The starting design is a 113-residue nanobody (VHH) against a PEP-CTERM protein-sorting domain-containing protein from Pseudomonadota.

Target: MRTCKKTAQAVMGFTVALLAGNALAAIPAPLVGTYLTYTFITDPGLFGTASLVGDDLVFAPTAAFKATSANGAPGFKSQNVIVQVSINDAYLSTLALSSFSLSEGGSYSLSGTSATAGATGYLSALDIEGTTANSLSGSITASGLGVPGTHAWTGAAGIALPGTGWGGADGVVSSVKLTLSNQLFATTGPNSAAEIWKDAVNLHVATSPIPEAETYAMMLAGLGLVGFMARRRARLPA

Starting design: QVQLQESGGGLVQPGGSLRLSCAASGTIEILPLMGWYRQAPGKERELVASIVIDGSANYAESVEGRFTISRDNVKNTLYLQMNSLKPEDTAMYYCRDYQNESWGQGTQVTVSS

Computed backbone of the complex, before any changes:
Amino acid sequence: MRTCKKTAQAVMGFTVALLAGNALAAIPAPLVGTYLTYTFITDPGLFGTASLVGDDLVFAPTAAFKATSANGAPGFKSQNVIVQVSINDAYLSTLALSSFSLSEGGSYSLSGTSATAGATGYLSALDIEGTTANSLSGSITASGLGVPGTHAWTGAAGIALPGTGWGGADGVVSSVKLTLSNQLFATTGPNSAAEIWKDAVNLHVATSPIPEAETYAMMLAGLGLVGFMARRRARLPA
Amino acid sequence: QVQLQESGGGLVQPGGSLRLSCAASGTIEILPLMGWYRQAPGKERELVASIVIDGSANYAESVEGRFTISRDNVKNTLYLQMNSLKPEDTAMYYCRDYQNESWGQGTQVTVSS
């Protein structure tokens, strides 16, 4: 009773500790970088362990993120992960989110005359700060595929946020929900084999400076003062 | 929920042709990998053909050269053109979507000798 109570109280209560046995074990703790914090909404699953390199979110995919096919039976693997990225509190008045770049890669192997392997997916961003649910997506473009034998492949997707319409009332984007969706497939005919696996996934989140409201206010005040002074000169009797 | 609906089956004489269709609904995403399977009475369900998002296709050896799988990514529809039909092609034909692990209800193809 004391151990169970103590653990429950230390982990935000007894009920949370019981539910945490399944849910918290699957969802990693937030990753806090210098400028950005990543908060997972879903289990990364096949994306594997997440970590930071600088402020970039990096995954080490599991060995199970692999599709295989031999002699006709197709292989398919799919994983989505949803993560919220936010500007850290210390920078909310100075930085905004501006773009998202996903890069990934791995290897594949094709043998026989009828073997295909490939990767598809997308990166999507959802504005969570406004009353309008704005979203953008970028499809993954895969490269280096289709060569017989064993080779590397790469994939990329990107989203650039528009200059307006995101970020709620002030138009400054400080938090976005991202979905990383990945699929691997392998298909074969008779006497053929194909496999494809994922080795790395990297997400780069770019930030941009927020123009200071004081700077614009000083500019408007200065232009007003110049206009006032010019109007006073123009009204002086000739 | 992705739902798959097959059509185009029927009775045909040996050497004839049929074209099967499979309409996918309940999603706006282009499905990365789809396939046609068939199951004859007393046999296991077997792969006939598969096709990936870019149109690359693979066929079972028993149908190569006679069947053609194709897809319309705008309509989210899968096709199977079956030519030079043989009595051994008689089966219930099923559409498969690998991403959502969905199957259609099937359409019967009967090739009478």

Numbering is sequential along each chain, without an antibody scheme. All structures and effects here are computed predictions, plausible but untested by experiment.

The binder sits across target strands and nearby loops. Its P32 and L33 (CDR1) and Y98 and Q99 (CDR3) gather around target F76, while Y98 and framework L47 meet target P74. In CDR2, V52 rests on target F185 and N58 hydrogen-bonds to target S114 and T187. Framework E61 touches target P190. All mutations are in the binder.

## Step 1: Y98Q/Q99A

Status of Y98Q/Q99A: predicted affinity falls far below that of the start. No reliable pose emerges. The pair removes the ring lying against target P74 and F76 and shortens its neighbor on F76, so either loss could matter. The starting design stays.

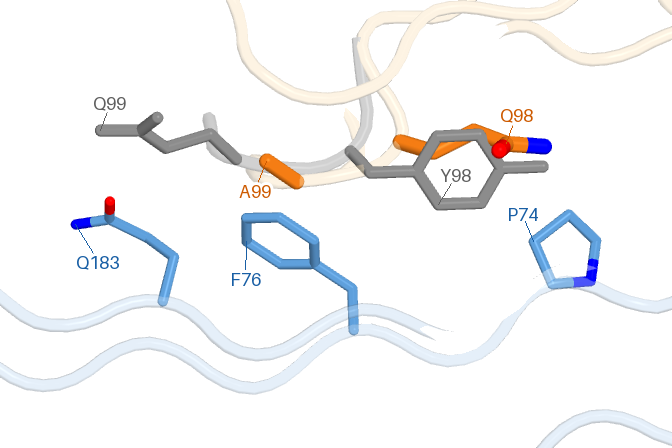
Y98Q/Q99A laid onto the earlier pose, with old side chains gray, new ones orange, and target P74, F76 and Q183 blue. Here and below, any dashes link polar atoms that lie close in one sampled model; the discussion ignores those that don't recur across predictions.

## Step 2: S56Y/Y98H

S56Y/Y98H is predicted to weaken binding and is dropped. In CDR2, S56 only grazes target T116, and the variant's placement is uncertain. Histidine may cover target P74 and F76 less well than tyrosine, but the added bulk at 56 could also contribute.

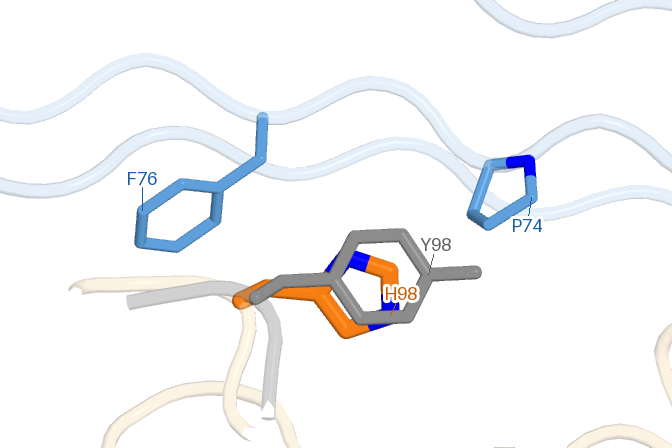
Y98H beside target P74 and F76.

## Step 3: E29W/N58Q

My guess, from the prediction, is that E29W/N58Q strengthens binding. In CDR1, E29 hardly reaches target Y122, whereas W29 lies against Y122 and S137, plausibly because a broad ring suits that aromatic patch. Q58 keeps the hydrogen bonds to target S114 and the G189 backbone, but trades the one to T187 for packing. Binder Q99 also gains a hydrogen bond to target S78. Both mutations carry forward, their separate shares unresolved.

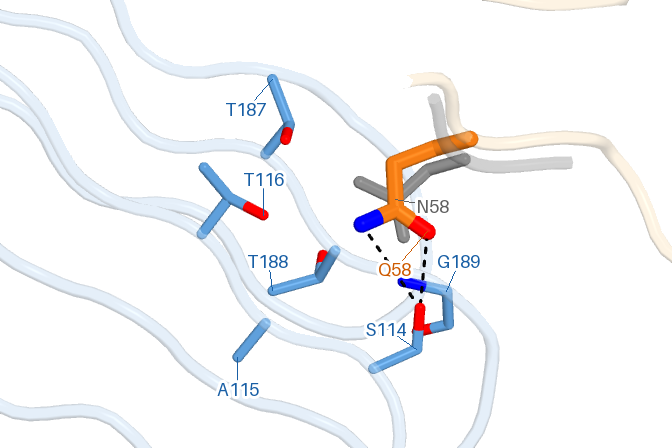
N58Q among target S114, T116, T187, T188 and G189.

## Step 4: S50T

Status of S50T: computed affinity improves over the best design so far. In CDR2, serine only brushes target P74 and T187, while threonine settles against P74. Its extra methyl group probably fills a small gap beside the proline ring. T50 is kept.

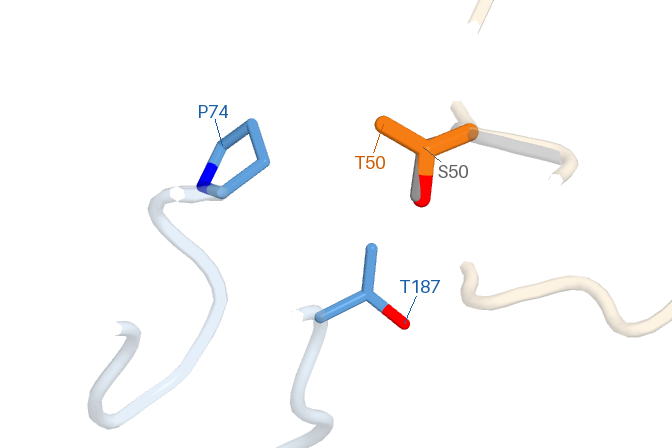
S50T with target P74 and T187.

## Step 5: Y98M/Q99M

Y98M/Q99M is expected to weaken binding greatly and is discarded. It replaces both the ring on target P74 and F76 and the amide that touches target F76 and Q183 and bonds to S78. Flexible methionines likely mimic neither well, though no dependable pose shows where they go.

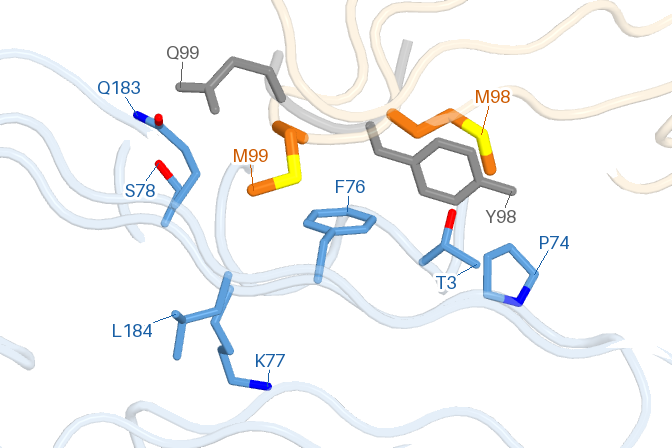
Y98M/Q99M near target P74, F76, S78 and Q183.

## Step 6: I30P/V52T

My reading of the prediction is that I30P/V52T strengthens binding. In CDR1, I30 skims target T120 and Q183, and P30 makes no lasting contact. T52 stays on target F185, as valine does. Elsewhere, binder I53 gains packing against target F185 and binder S56 against target T116, while binder Q99 loses its bond to target S78.

The mutated residues' own contacts do not explain the gain; proline may stiffen CDR1, or CDR2 may settle differently. Both mutations carry forward.

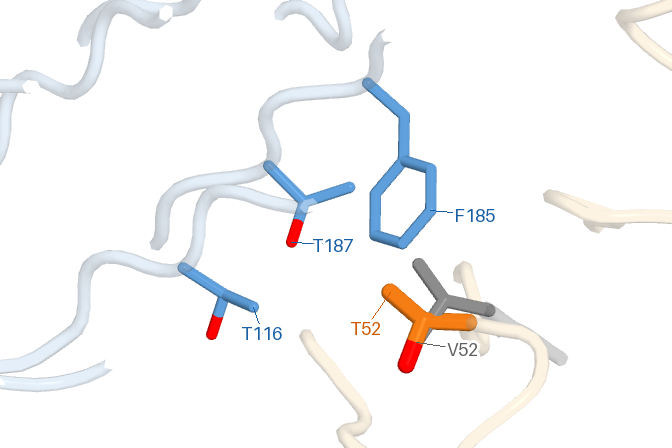
V52T with target T116, F185 and T187.

## Step 7: Y98M

Status of Y98M: modelled affinity drops sharply from the best design so far. Removing the ring from target P74 and F76 is enough by itself to leave the pose uncertain. Methionine is hydrophobic too, so tyrosine's flat aromatic shape probably matters. Y98 stays.

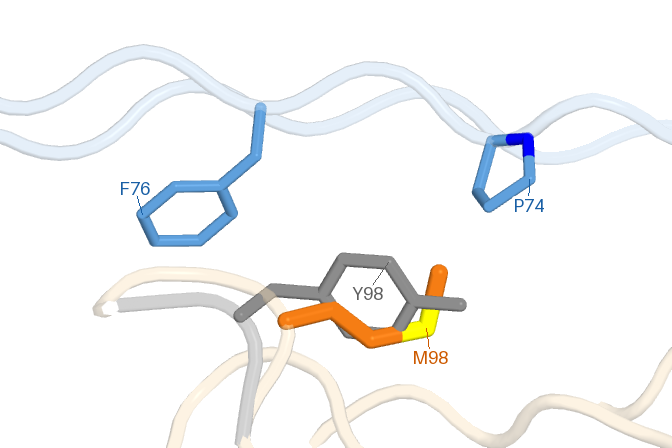
Y98M laid onto the earlier pose, beside target P74 and F76.

## Step 8: P32K/Y98I

P32K/Y98I greatly weakens predicted binding and is set aside. P32 nestles against target F76, Q183 and F185, a largely aromatic patch that may resist a long, charged lysine. The variant cannot be placed reliably, however, and losing binder Y98 could account for the result alone.

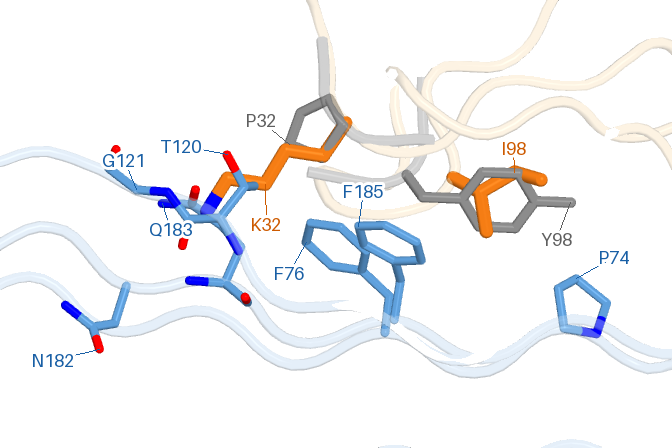
P32K/Y98I laid onto the earlier pose, near target P74, F76, Q183 and F185.

## Step 9: P32E/I53E

My expectation is that P32E/I53E weakens binding severely. Both original side chains lie against target F185, and the variant has no convincing pose. Burying carboxylates beside a phenylalanine is likely costly, and losing proline may loosen CDR1. Neither mutation is kept.

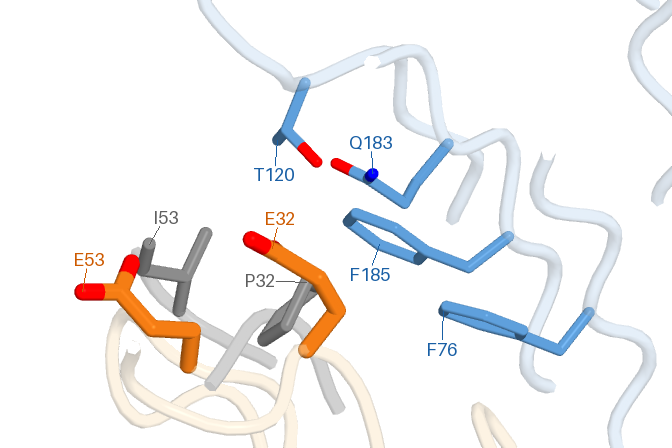
P32E/I53E with target F76, T120, Q183 and F185.

## Step 10: Q99N

Status of Q99N: predicted affinity is about level with the best design so far. The shorter amide still touches target F76, gives up Q183 and gains a hydrogen bond to S78. These changes may roughly cancel, and Q99 stays.

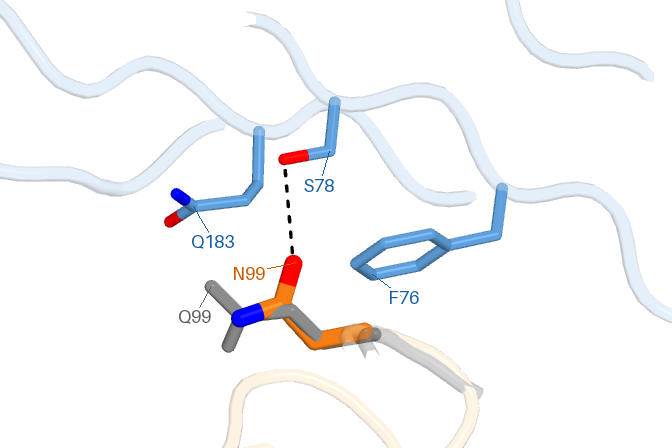
Q99N beside target F76, S78 and Q183.

## Step 11: W29I

W29I is computed to weaken binding. Isoleucine holds on to target Y122 but misses S137, and binder S56 loses its packing against target T116. Tryptophan's breadth seems to offer something a smaller hydrophobic group cannot, so W29 remains.

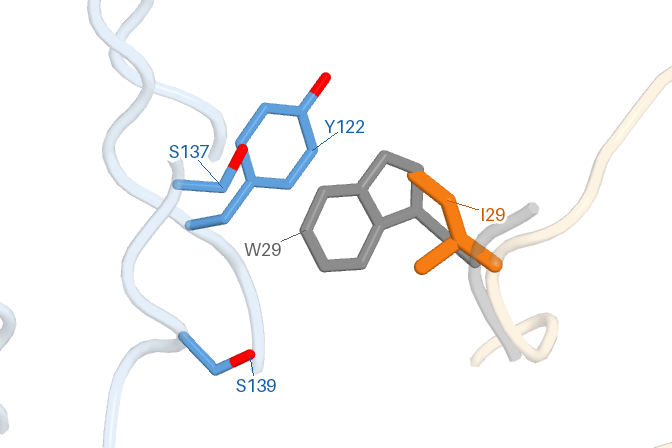
W29I with target Y122, S137 and S139.

## Step 12: I53M/S56G

My guess, going by the prediction, is that I53M/S56G weakens binding. M53 meets target T120 in place of F185, and glycine at 56 gives up the contact with target T116. Either change could loosen CDR2, and neither is kept.

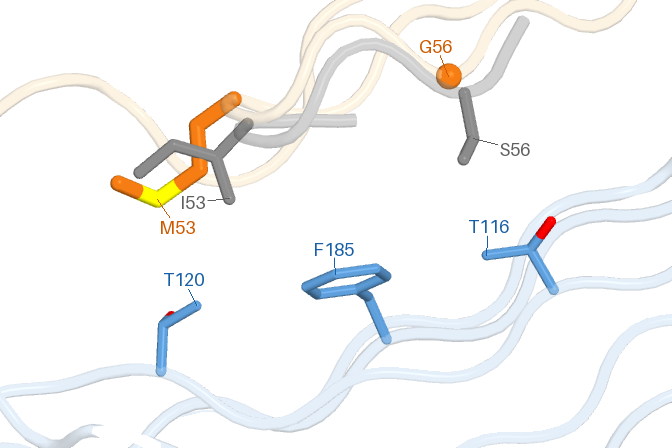
I53M/S56G near target T116, T120 and F185.

## Step 13: T50L/I53T

Status of T50L/I53T: expected affinity is far below the best design so far. Leucine may crowd the space by target P74, while threonine offers target F185 less nonpolar surface than isoleucine. Without a trustworthy pose, both ideas are tentative. The pair is dropped.

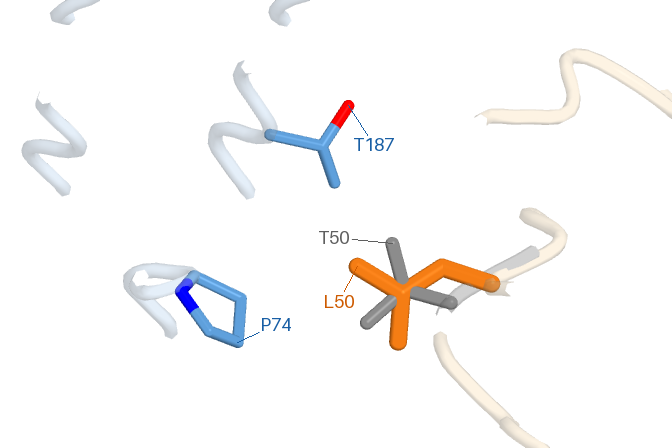
T50L beside target P74 and T187.

## Step 14: P32D/T52L

P32D/T52L is predicted to weaken binding sharply and is not adopted. Aspartate would bring charge toward target F76 and F185, and leucine would add bulk beside F185. The pose is unresolved, and neither mutation can be singled out.

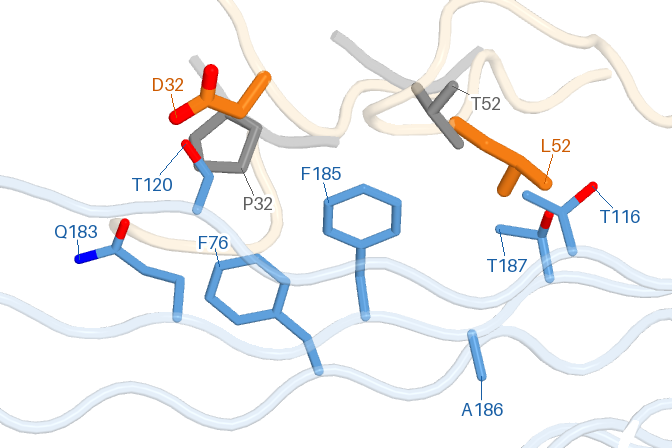
P32D/T52L laid onto the earlier pose, with target F76, T116, Q183, F185 and T187.

## The resulting design

The best design overall comes from step 6 and carries E29W/I30P/S50T/V52T/N58Q. It is predicted to bind far better than the start, with a confidently modelled interface.

Final design: QVQLQESGGGLVQPGGSLRLSCAASGTIWPLPLMGWYRQAPGKERELVATITIDGSAQYAESVEGRFTISRDNVKNTLYLQMNSLKPEDTAMYYCRDYQNESWGQGTQVTVSS

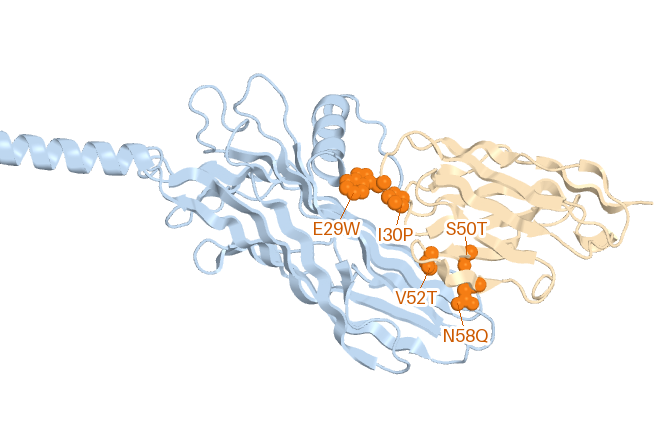
The whole final complex, with the target pale blue, the binder pale orange and side chains that differ from the start as orange spheres.

## What this target wants

The predictions favor a binder that covers target P74, F76, Y122 and F185 with rings and compact side chains. Single mutations give the clearest support: tyrosine at binder 98 against target P74 and F76, tryptophan at 29 across target Y122 and S137, and threonine at 50 beside target P74. Either glutamine or asparagine serves at 99.

Paired mutations suggest, less firmly, keeping binder P32, T52 and I53 around target F185, binder S56 by target T116, and an amide at 58 to bond with target S114 and the G189 backbone. Binder L33 and L47 add nonpolar contacts but are never varied.

Above all, the predictions argue against replacing binder Y98. They also disfavor pairs that put charge at binder 32 or 53, or leucine at 50 or 52.